# Designing a minibinder for YhbY

The target is the ribosome assembly RNA-binding protein YhbY.

Target sequence: MSLSQAQKKAFRSIGHHLDPVVTVSENGLSEGVIAELNRALSDHELVKVKLALPERDDRTAMLEELVAASGGELVQKIGKVALLYRHNPKGNPKLSNIKRFEEHHGRR

Starting binder: SREEDEEEFSEFLEFITEVVEEIKEEMREEGESSEEERKDRRKRLRAAYEAIEDMLKDYKVSEETKRKGRELLREIRILMQ

Folding the sequences together gives this model.
């Protein structure tokens, strides 16, 4: 199920508190980067990615590849960062950036 | 396109305006600003500042939208002092 507008708004607010978990550079989208992104999405559900590419068109193309490779949903793109979401019903709620913020505002 | 850029930038500025207003409200509350809360506010402000700068550089938008972006940059800079 895709996110509702209310969910996207809430996730954007949570996301603004997050540090990037993955940085993608001109070296491209390696198998290691994809694996790290998938692990982060499985653990945290809502993750921030840094697109360290100078050209806007390159960032857009890379983001499309990241969404396709991860199966995540794009919540927000701001400049050189993007916020991705992927629900994990079998995940540990203590690792979820959604569940953690719902229980304890401001926790890491 | 310029129309897409204008809409995207405008939506972004609305979001950042809300974030800035939330931060202002947090700063007016007494007795609850921990070191972690202050660090989090600075992180959010820095992220907003950098994003606006990146979009002003990359997006083709009206002068009114650019002025709104620059106004937010000035406001954010004051809050980060």
């Amino acid at each position: 199920m895709s996110l509702s507008q209310a969910q996207k708004k809430a996730f954007r607010s949570i996301g603004h508190h997050l540090d990037p978990v993955v940085t993608v550079s001109e070296n491209g989208l390696s198998e290691g980067v994809i694996a790290e992104l998938n692990r982060a999405l499985s653990d945290h559900e809502l993750v921030k990615v840094k697109l360290a590419l100078p050209e806007r068109d390159d960032r857009t193309a890379m983001l499309e590849e990241l969404v396709a490779a991860s199966g995540g949903e794009l919540v927000q793109k701001i400049g050189k960062v993007a916020l991705l979401y992927r629900h994990n019903p079998k995940g540990n709620p203590k690792l979820s950036n959604i569940k953690r913020f719902e229980e304890h505002h401001g926790r890491r | 396109s310029r129309e897409e850029d204008e809409e995207e930038f405008s939506e972004f500025l609305e979001f950042i305006t809300e974030v800035v207003e939330e931060i202002k409200e947090e700063m007016r509350e007494e007795g609850e600003s921990s070191e972690e809360e202050r660090k989090d506010r600075r992180k959010r402000l820095r992220a907003a500042y950098e994003a606006i700068e990146d979009m002003l550089k990359d997006y083709k938008v009206s002068e009114e939208t650019k002025r709104k972006g620059r106004e937010l940059l000035r406001e954010i800079r004051i809050l980060m002092q």

All structures and changes in binding described here are computed predictions, not measurements.

## F15H/E18Q/E36M

In the binder's first helix, F15 packs against target R12, H16, Q76 and I78, while E18 grazes target K9. E36, in the second helix, has no steady contact. What happens when all three change?

Result: The mutant comes out behind in the prediction, with no reliable pose. Smaller, polar histidine may fill the phenylalanine's place poorly.

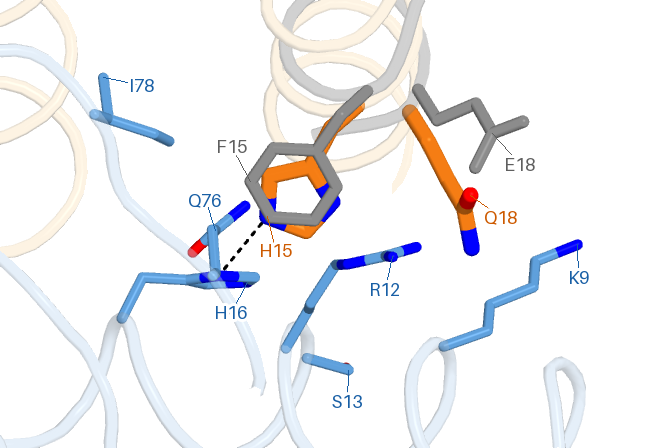
F15H/E18Q near target R12, H16, Q76 and I78, with old side chains gray, new ones orange and target residues blue. Here and below, any dashes link polar atoms that lie close in one sampled model; the description keeps to bonds found in a majority of the models.

## D5S/K43V/D54N

Binder D5 forms a salt bridge with target R56, and D54 rests on target K80. Binder K43 pairs with target D19 and hydrogen-bonds to the H17 backbone. Can neutral residues serve here?

Result: The modelled interface deteriorates sharply, and its arrangement is uncertain. Removing two salt bridges is a likely cause.

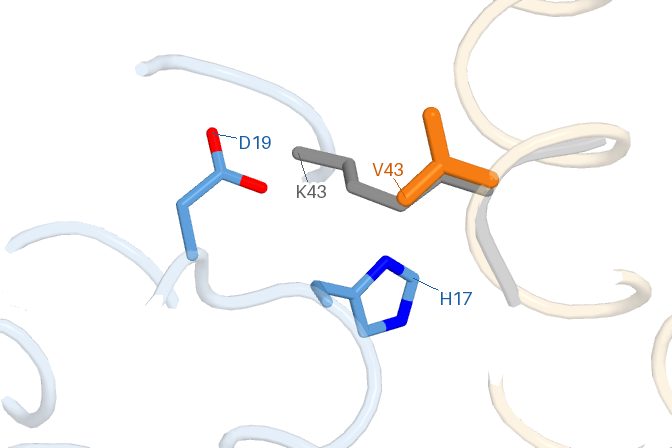
K43V, overlaid on the earlier design's pose, near target H17 and D19.

## D5Q/V19Y/A47T

Binder V19 packs on target H16, which A47 only brushes, and D5 pairs with target R56. How do larger side chains fare?

Result: This mutant falls far behind in the prediction and cannot be placed confidently. Glutamine lacks the charge for R56, and tyrosine may crowd H16.

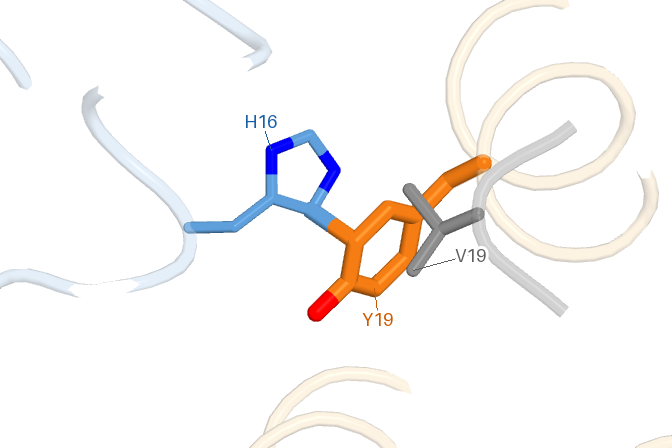
V19Y near target H16.

## E18R/K43S

Binder E18 lies at the fringe by target K9, while K43 holds target H17 and D19. What if the positive charge moves from position 43 to 18?

Result: The modelled interface deteriorates, leaving no dependable pose. Serine is probably too short, and uncharged, to take over lysine's bonds.

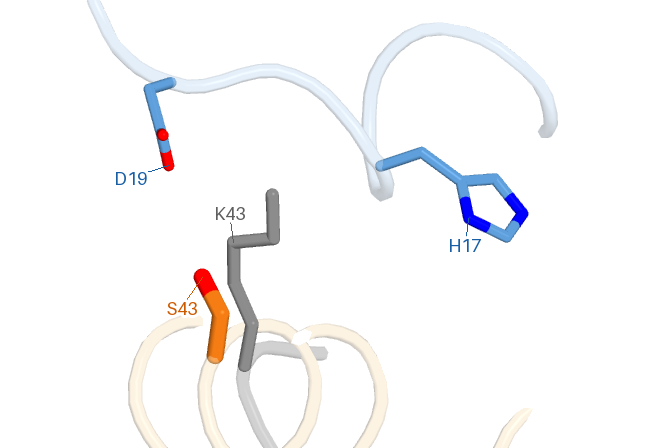
K43S near target H17 and D19.

## F15L/K43R

Leucine keeps binder F15's hydrophobic character beside target R12, H16, Q76 and I78. Arginine keeps K43's charge beside target D19. Is similar chemistry enough?

Result: The mutant comes out behind in the prediction, its placement unresolved. Shape may matter too, since leucine lacks the ring's broad face.

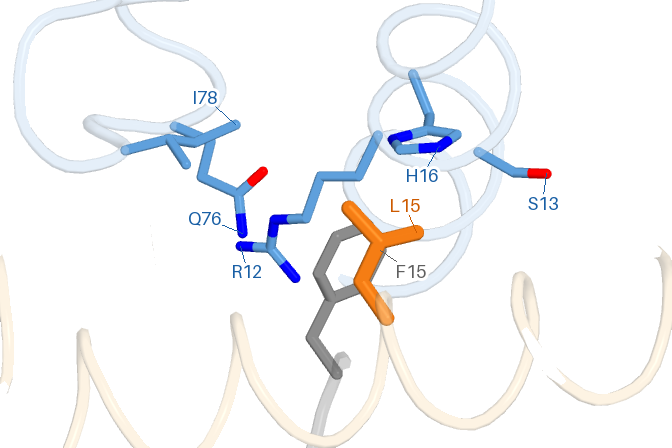
F15L near target R12, H16, Q76 and I78.

## E36F/R44K

Binder R44 lies against target H16 and H17, with a backbone hydrogen bond involving H16. E36 has no regular partner. What do lysine and phenylalanine bring?

Result: The modelled interface deteriorates and no clear pose emerges. Arginine's flat guanidinium group may suit the histidines better than lysine's amine.

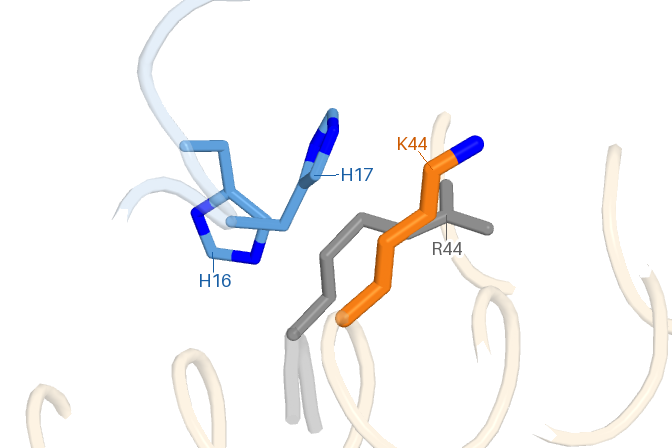
R44K near target H16 and H17.

## E8D/K39Y/D40T

Binder D40 packs on and hydrogen-bonds to target H17. E8 skims target R56 and K77, and K39 makes no lasting contact. How does this trio fare?

Result: It ends up behind in the prediction, without a trustworthy pose. Threonine may be a poorer partner for H17 than aspartate.

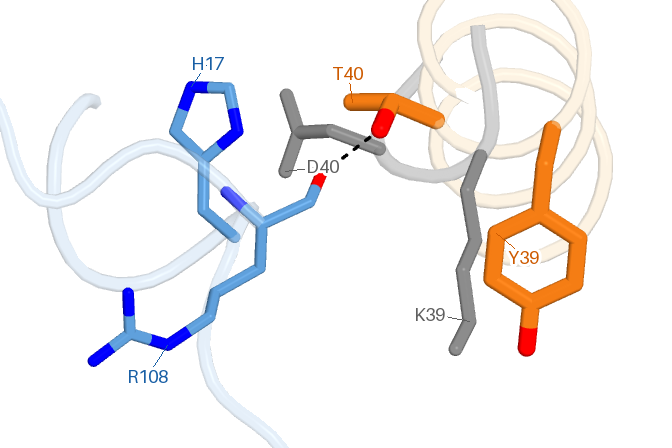
D40T/K39Y with target H17 and R108.

## F12Y/V19L/D58K

Binder F12 packs on target I78, and V19 on target H16. D58, late in the second helix, contacts target R56 and forms a salt bridge with R59. What follows from two enlargements and a charge reversal?

Result: The modelled interface deteriorates greatly, with no settled pose. Lysine facing two arginines suggests repulsion, though its effect is not isolated.

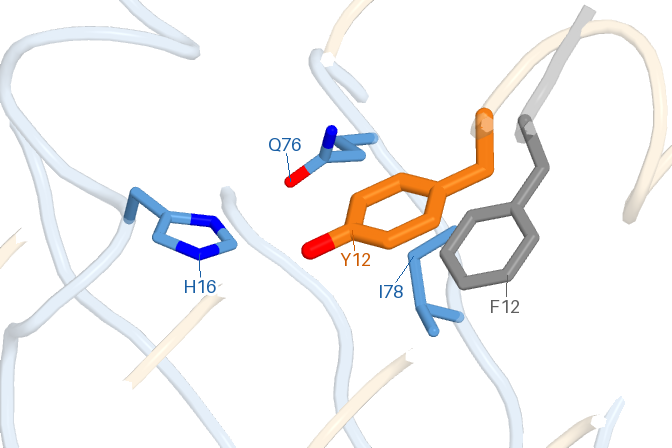
F12Y near target H16, Q76 and I78.

## E36Q/D54N/D58H

Binder D54 meets target K80, D58 meets target R56 and R59, and E36 has no steady partner. What does removing three acids do?

Result: The mutant lands far behind in the prediction, and its position is uncertain. This basic patch of the target probably favors negative charge opposite it.

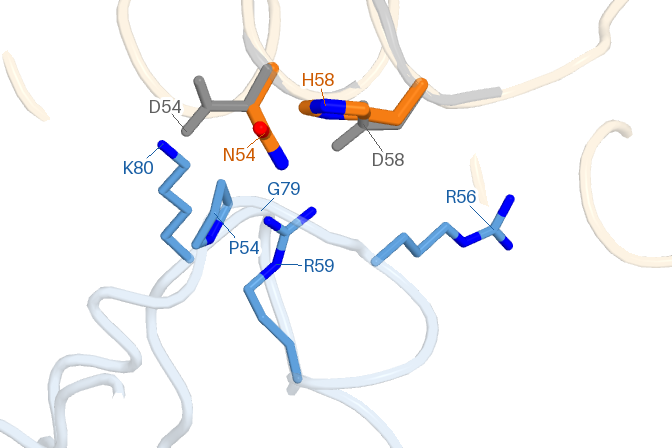
D58H/D54N, overlaid on the earlier design's pose, near target R56, R59, G79 and K80.

## F12H/I16L

Binder F12 packs on target I78. One helical turn along, binder I16 lightly touches target H16. How does a polar ring paired with leucine fare?

Result: The modelled interface improves greatly, and both mutations carry forward into the best design so far. H12 still packs on I78 and adds a hydrogen bond to the target K77 backbone, while L16 grazes I78.

Elsewhere, binder M55 now packs on I78 and A51 no longer does. Binder D54 gains contact with target G79 and a hydrogen bond to the K80 backbone. These backbone bonds may help seat the binder, but neither mutation can be credited alone.

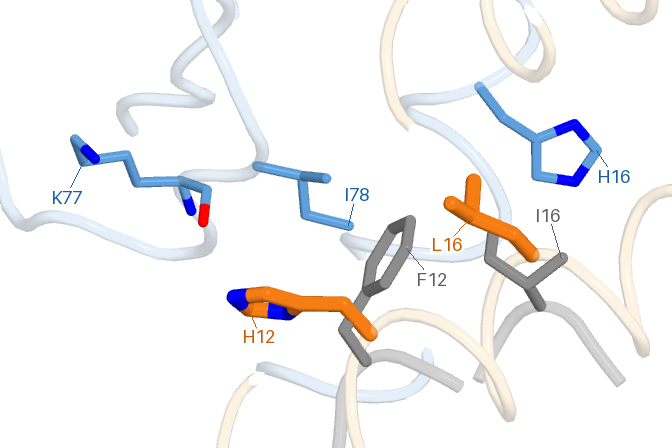
F12H/I16L near target H16, K77 and I78.

## V19L/A47Y/M55I

In the best design so far, binder V19 packs on target H16 and M55 on target I78, while A47 has no steady contact. What comes of redistributing bulk among them?

Result: The mutant comes out ahead in the prediction and becomes the best design so far, with all three mutations kept. Y47 packs on target H16 and V81, plausibly filling space that alanine left empty. L19 stays against H16. I55 only brushes target I78 and G79, and a salt bridge between binder E8 and target R56 is lost.

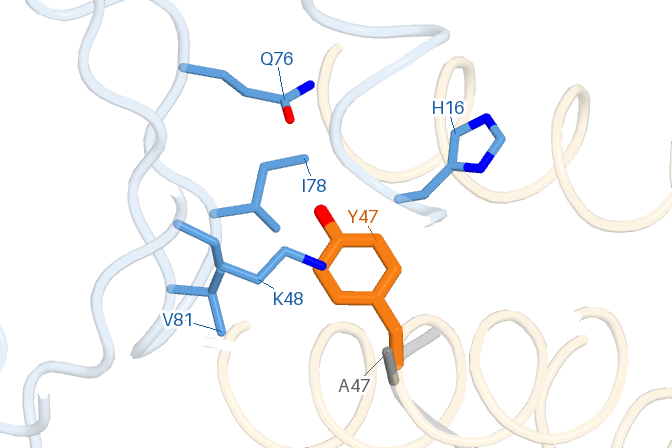
A47Y near target H16, K48, Q76, I78 and V81.

## E22L/K43I/I55D

Binder E22 grazes target H16, K43 bonds to target H17 and D19, and I55 skims target I78 and G79. Can charged and hydrophobic positions trade roles?

Result: The modelled interface deteriorates steeply. L22 has no steady contact, I43 loses both of lysine's bonds, and D55 sits lightly beside hydrophobic I78. Binder D40 gains packing on H17 and Y47 a hydrogen bond to target Q76, but these apparently cannot compensate.

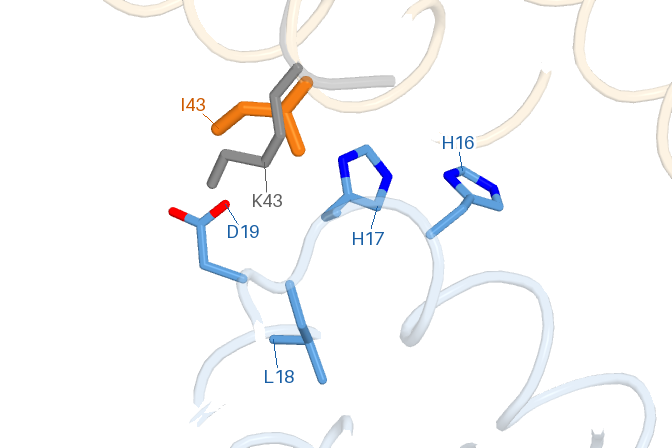
K43I near target H16, H17, L18 and D19.

## I55F/Y59H

Binder I55 makes only glancing contact with target I78 and G79. Y59, in the loop after the second helix, packs on target R56. What do two different rings offer?

Result: The mutant drops far behind in the prediction. F55 packs on I78, and H59 both packs on and hydrogen-bonds to R56, but binder D54 loses its bond to the target K80 backbone. That loss may contribute, though the contacts hardly explain so large a drop.

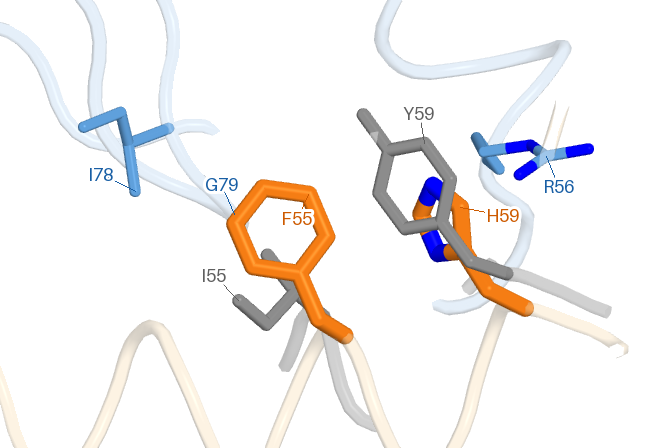
I55F/Y59H near target R56, I78 and G79.

## K43Y/I55V/D58L

Binder K43 and D58 form salt bridges with target D19 and R59 respectively, while I55 brushes target I78 and G79. Can packing stand in for charge pairing?

Result: The modelled interface deteriorates severely, and no convincing pose remains. Losing salt bridges at both ends of the site is the likely reason.

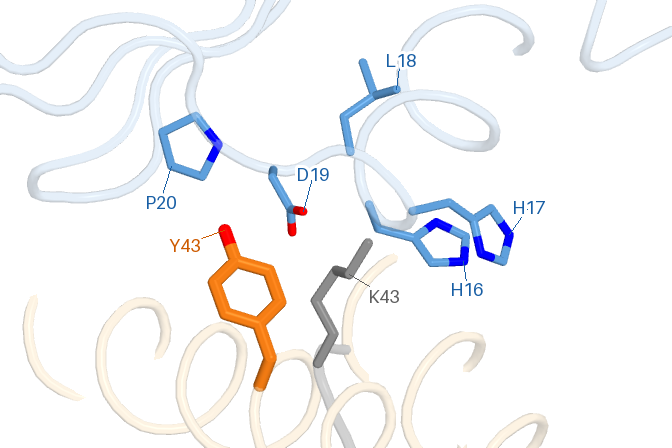
K43Y near target H16, H17, L18, D19 and P20.

## K43R/Y47H

Binder Y47 packs on target H16 and V81, a turn away from K43 and its bonds to target H17 and D19. How do arginine and histidine compare?

Result: They come out behind in the prediction. R43 keeps lysine's contacts, while H47 leaves H16 and V81 to hydrogen-bond with target D19 and the L18 backbone. Binder R46 also pairs with D19, and D40 packs on H17. Tyrosine's packing may be worth more than these gains, although arginine could share the cost.

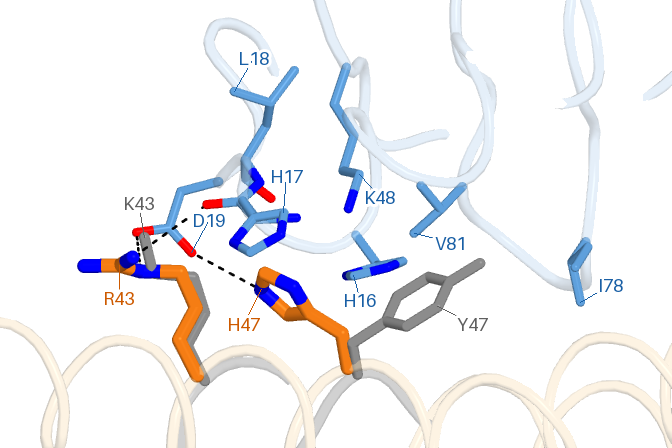
Y47H/K43R near target H16, H17, L18, D19 and V81.

## K43R/D54E

Binder D54 packs on target G79 and K80 and hydrogen-bonds to the K80 backbone. K43 bonds to target H17 and D19. What if both side chains lengthen but keep their charges?

Result: The modelled interface deteriorates. R43 retains both bonds, with its packing shifted from D19 to H17. E54 keeps its packing but loses the backbone bond, suggesting that aspartate's length fits better.

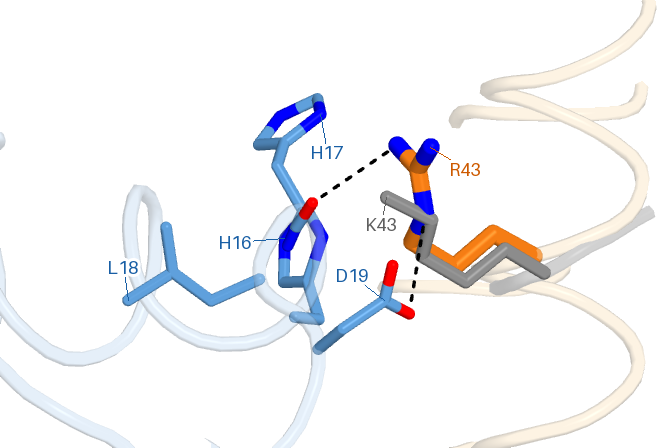
K43R near target H16, H17, L18 and D19.

## D40L/K43Q

Binder D40 and K43 both hydrogen-bond to target H17, and K43 also pairs with target D19. Will neutral side chains of similar reach do?

Result: The mutant finishes behind in the prediction. L40 only grazes H17 and Q43 has no steady contact, so the lost polar bonds probably account for the decline.

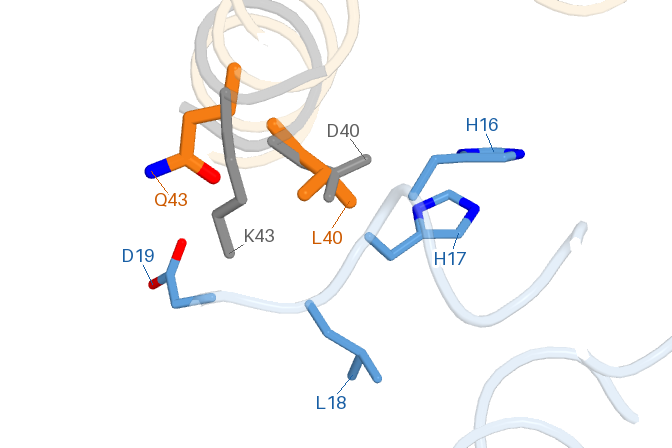
K43Q/D40L near target H16, H17, L18 and D19.

## The final design

The best design overall carries F12H/I16L/V19L/A47Y/M55I. It comes out far ahead of the start in the prediction, with a confidently modelled interface.

Final binder: SREEDEEEFSEHLEFLTELVEEIKEEMREEGESSEEERKDRRKRLRYAYEAIEDILKDYKVSEETKRKGRELLREIRILMQ

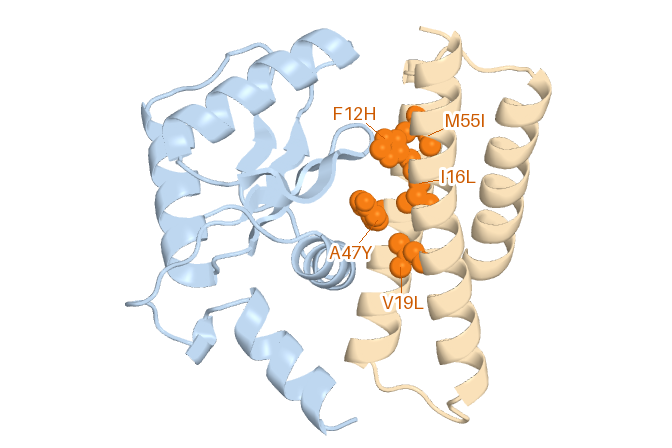
The final complex, with the target pale blue, the binder pale orange and side chains that differ from the start as orange spheres.

## What YhbY wants from a binder

Every mutant combines mutations, so preferences at single positions are inferences.

At the center, the predictions favor rings and hydrophobic packing: binder F15 against target R12, Q76 and I78, Y47 against H16 and V81, and L19 against H16. Binder H12, introduced with L16, packs on target I78, though its bond to K77 is not evident in the final model.

Around the target's H16, H17 and D19, they favor binder D40 for hydrogen bonding, R44 against the histidines, and K43 for its backbone bond and salt bridge. Every mutant replacing K43 falls behind, even with arginine.

At the basic end, they favor acids: binder D5 for target R56, D58 for R59, and the short D54 for the K80 backbone, with Y59 packing on R56.

The predictions argue against neutralizing or reversing these charges, shrinking the rings at 15 and 47, or trading an established backbone hydrogen bond for new contacts elsewhere.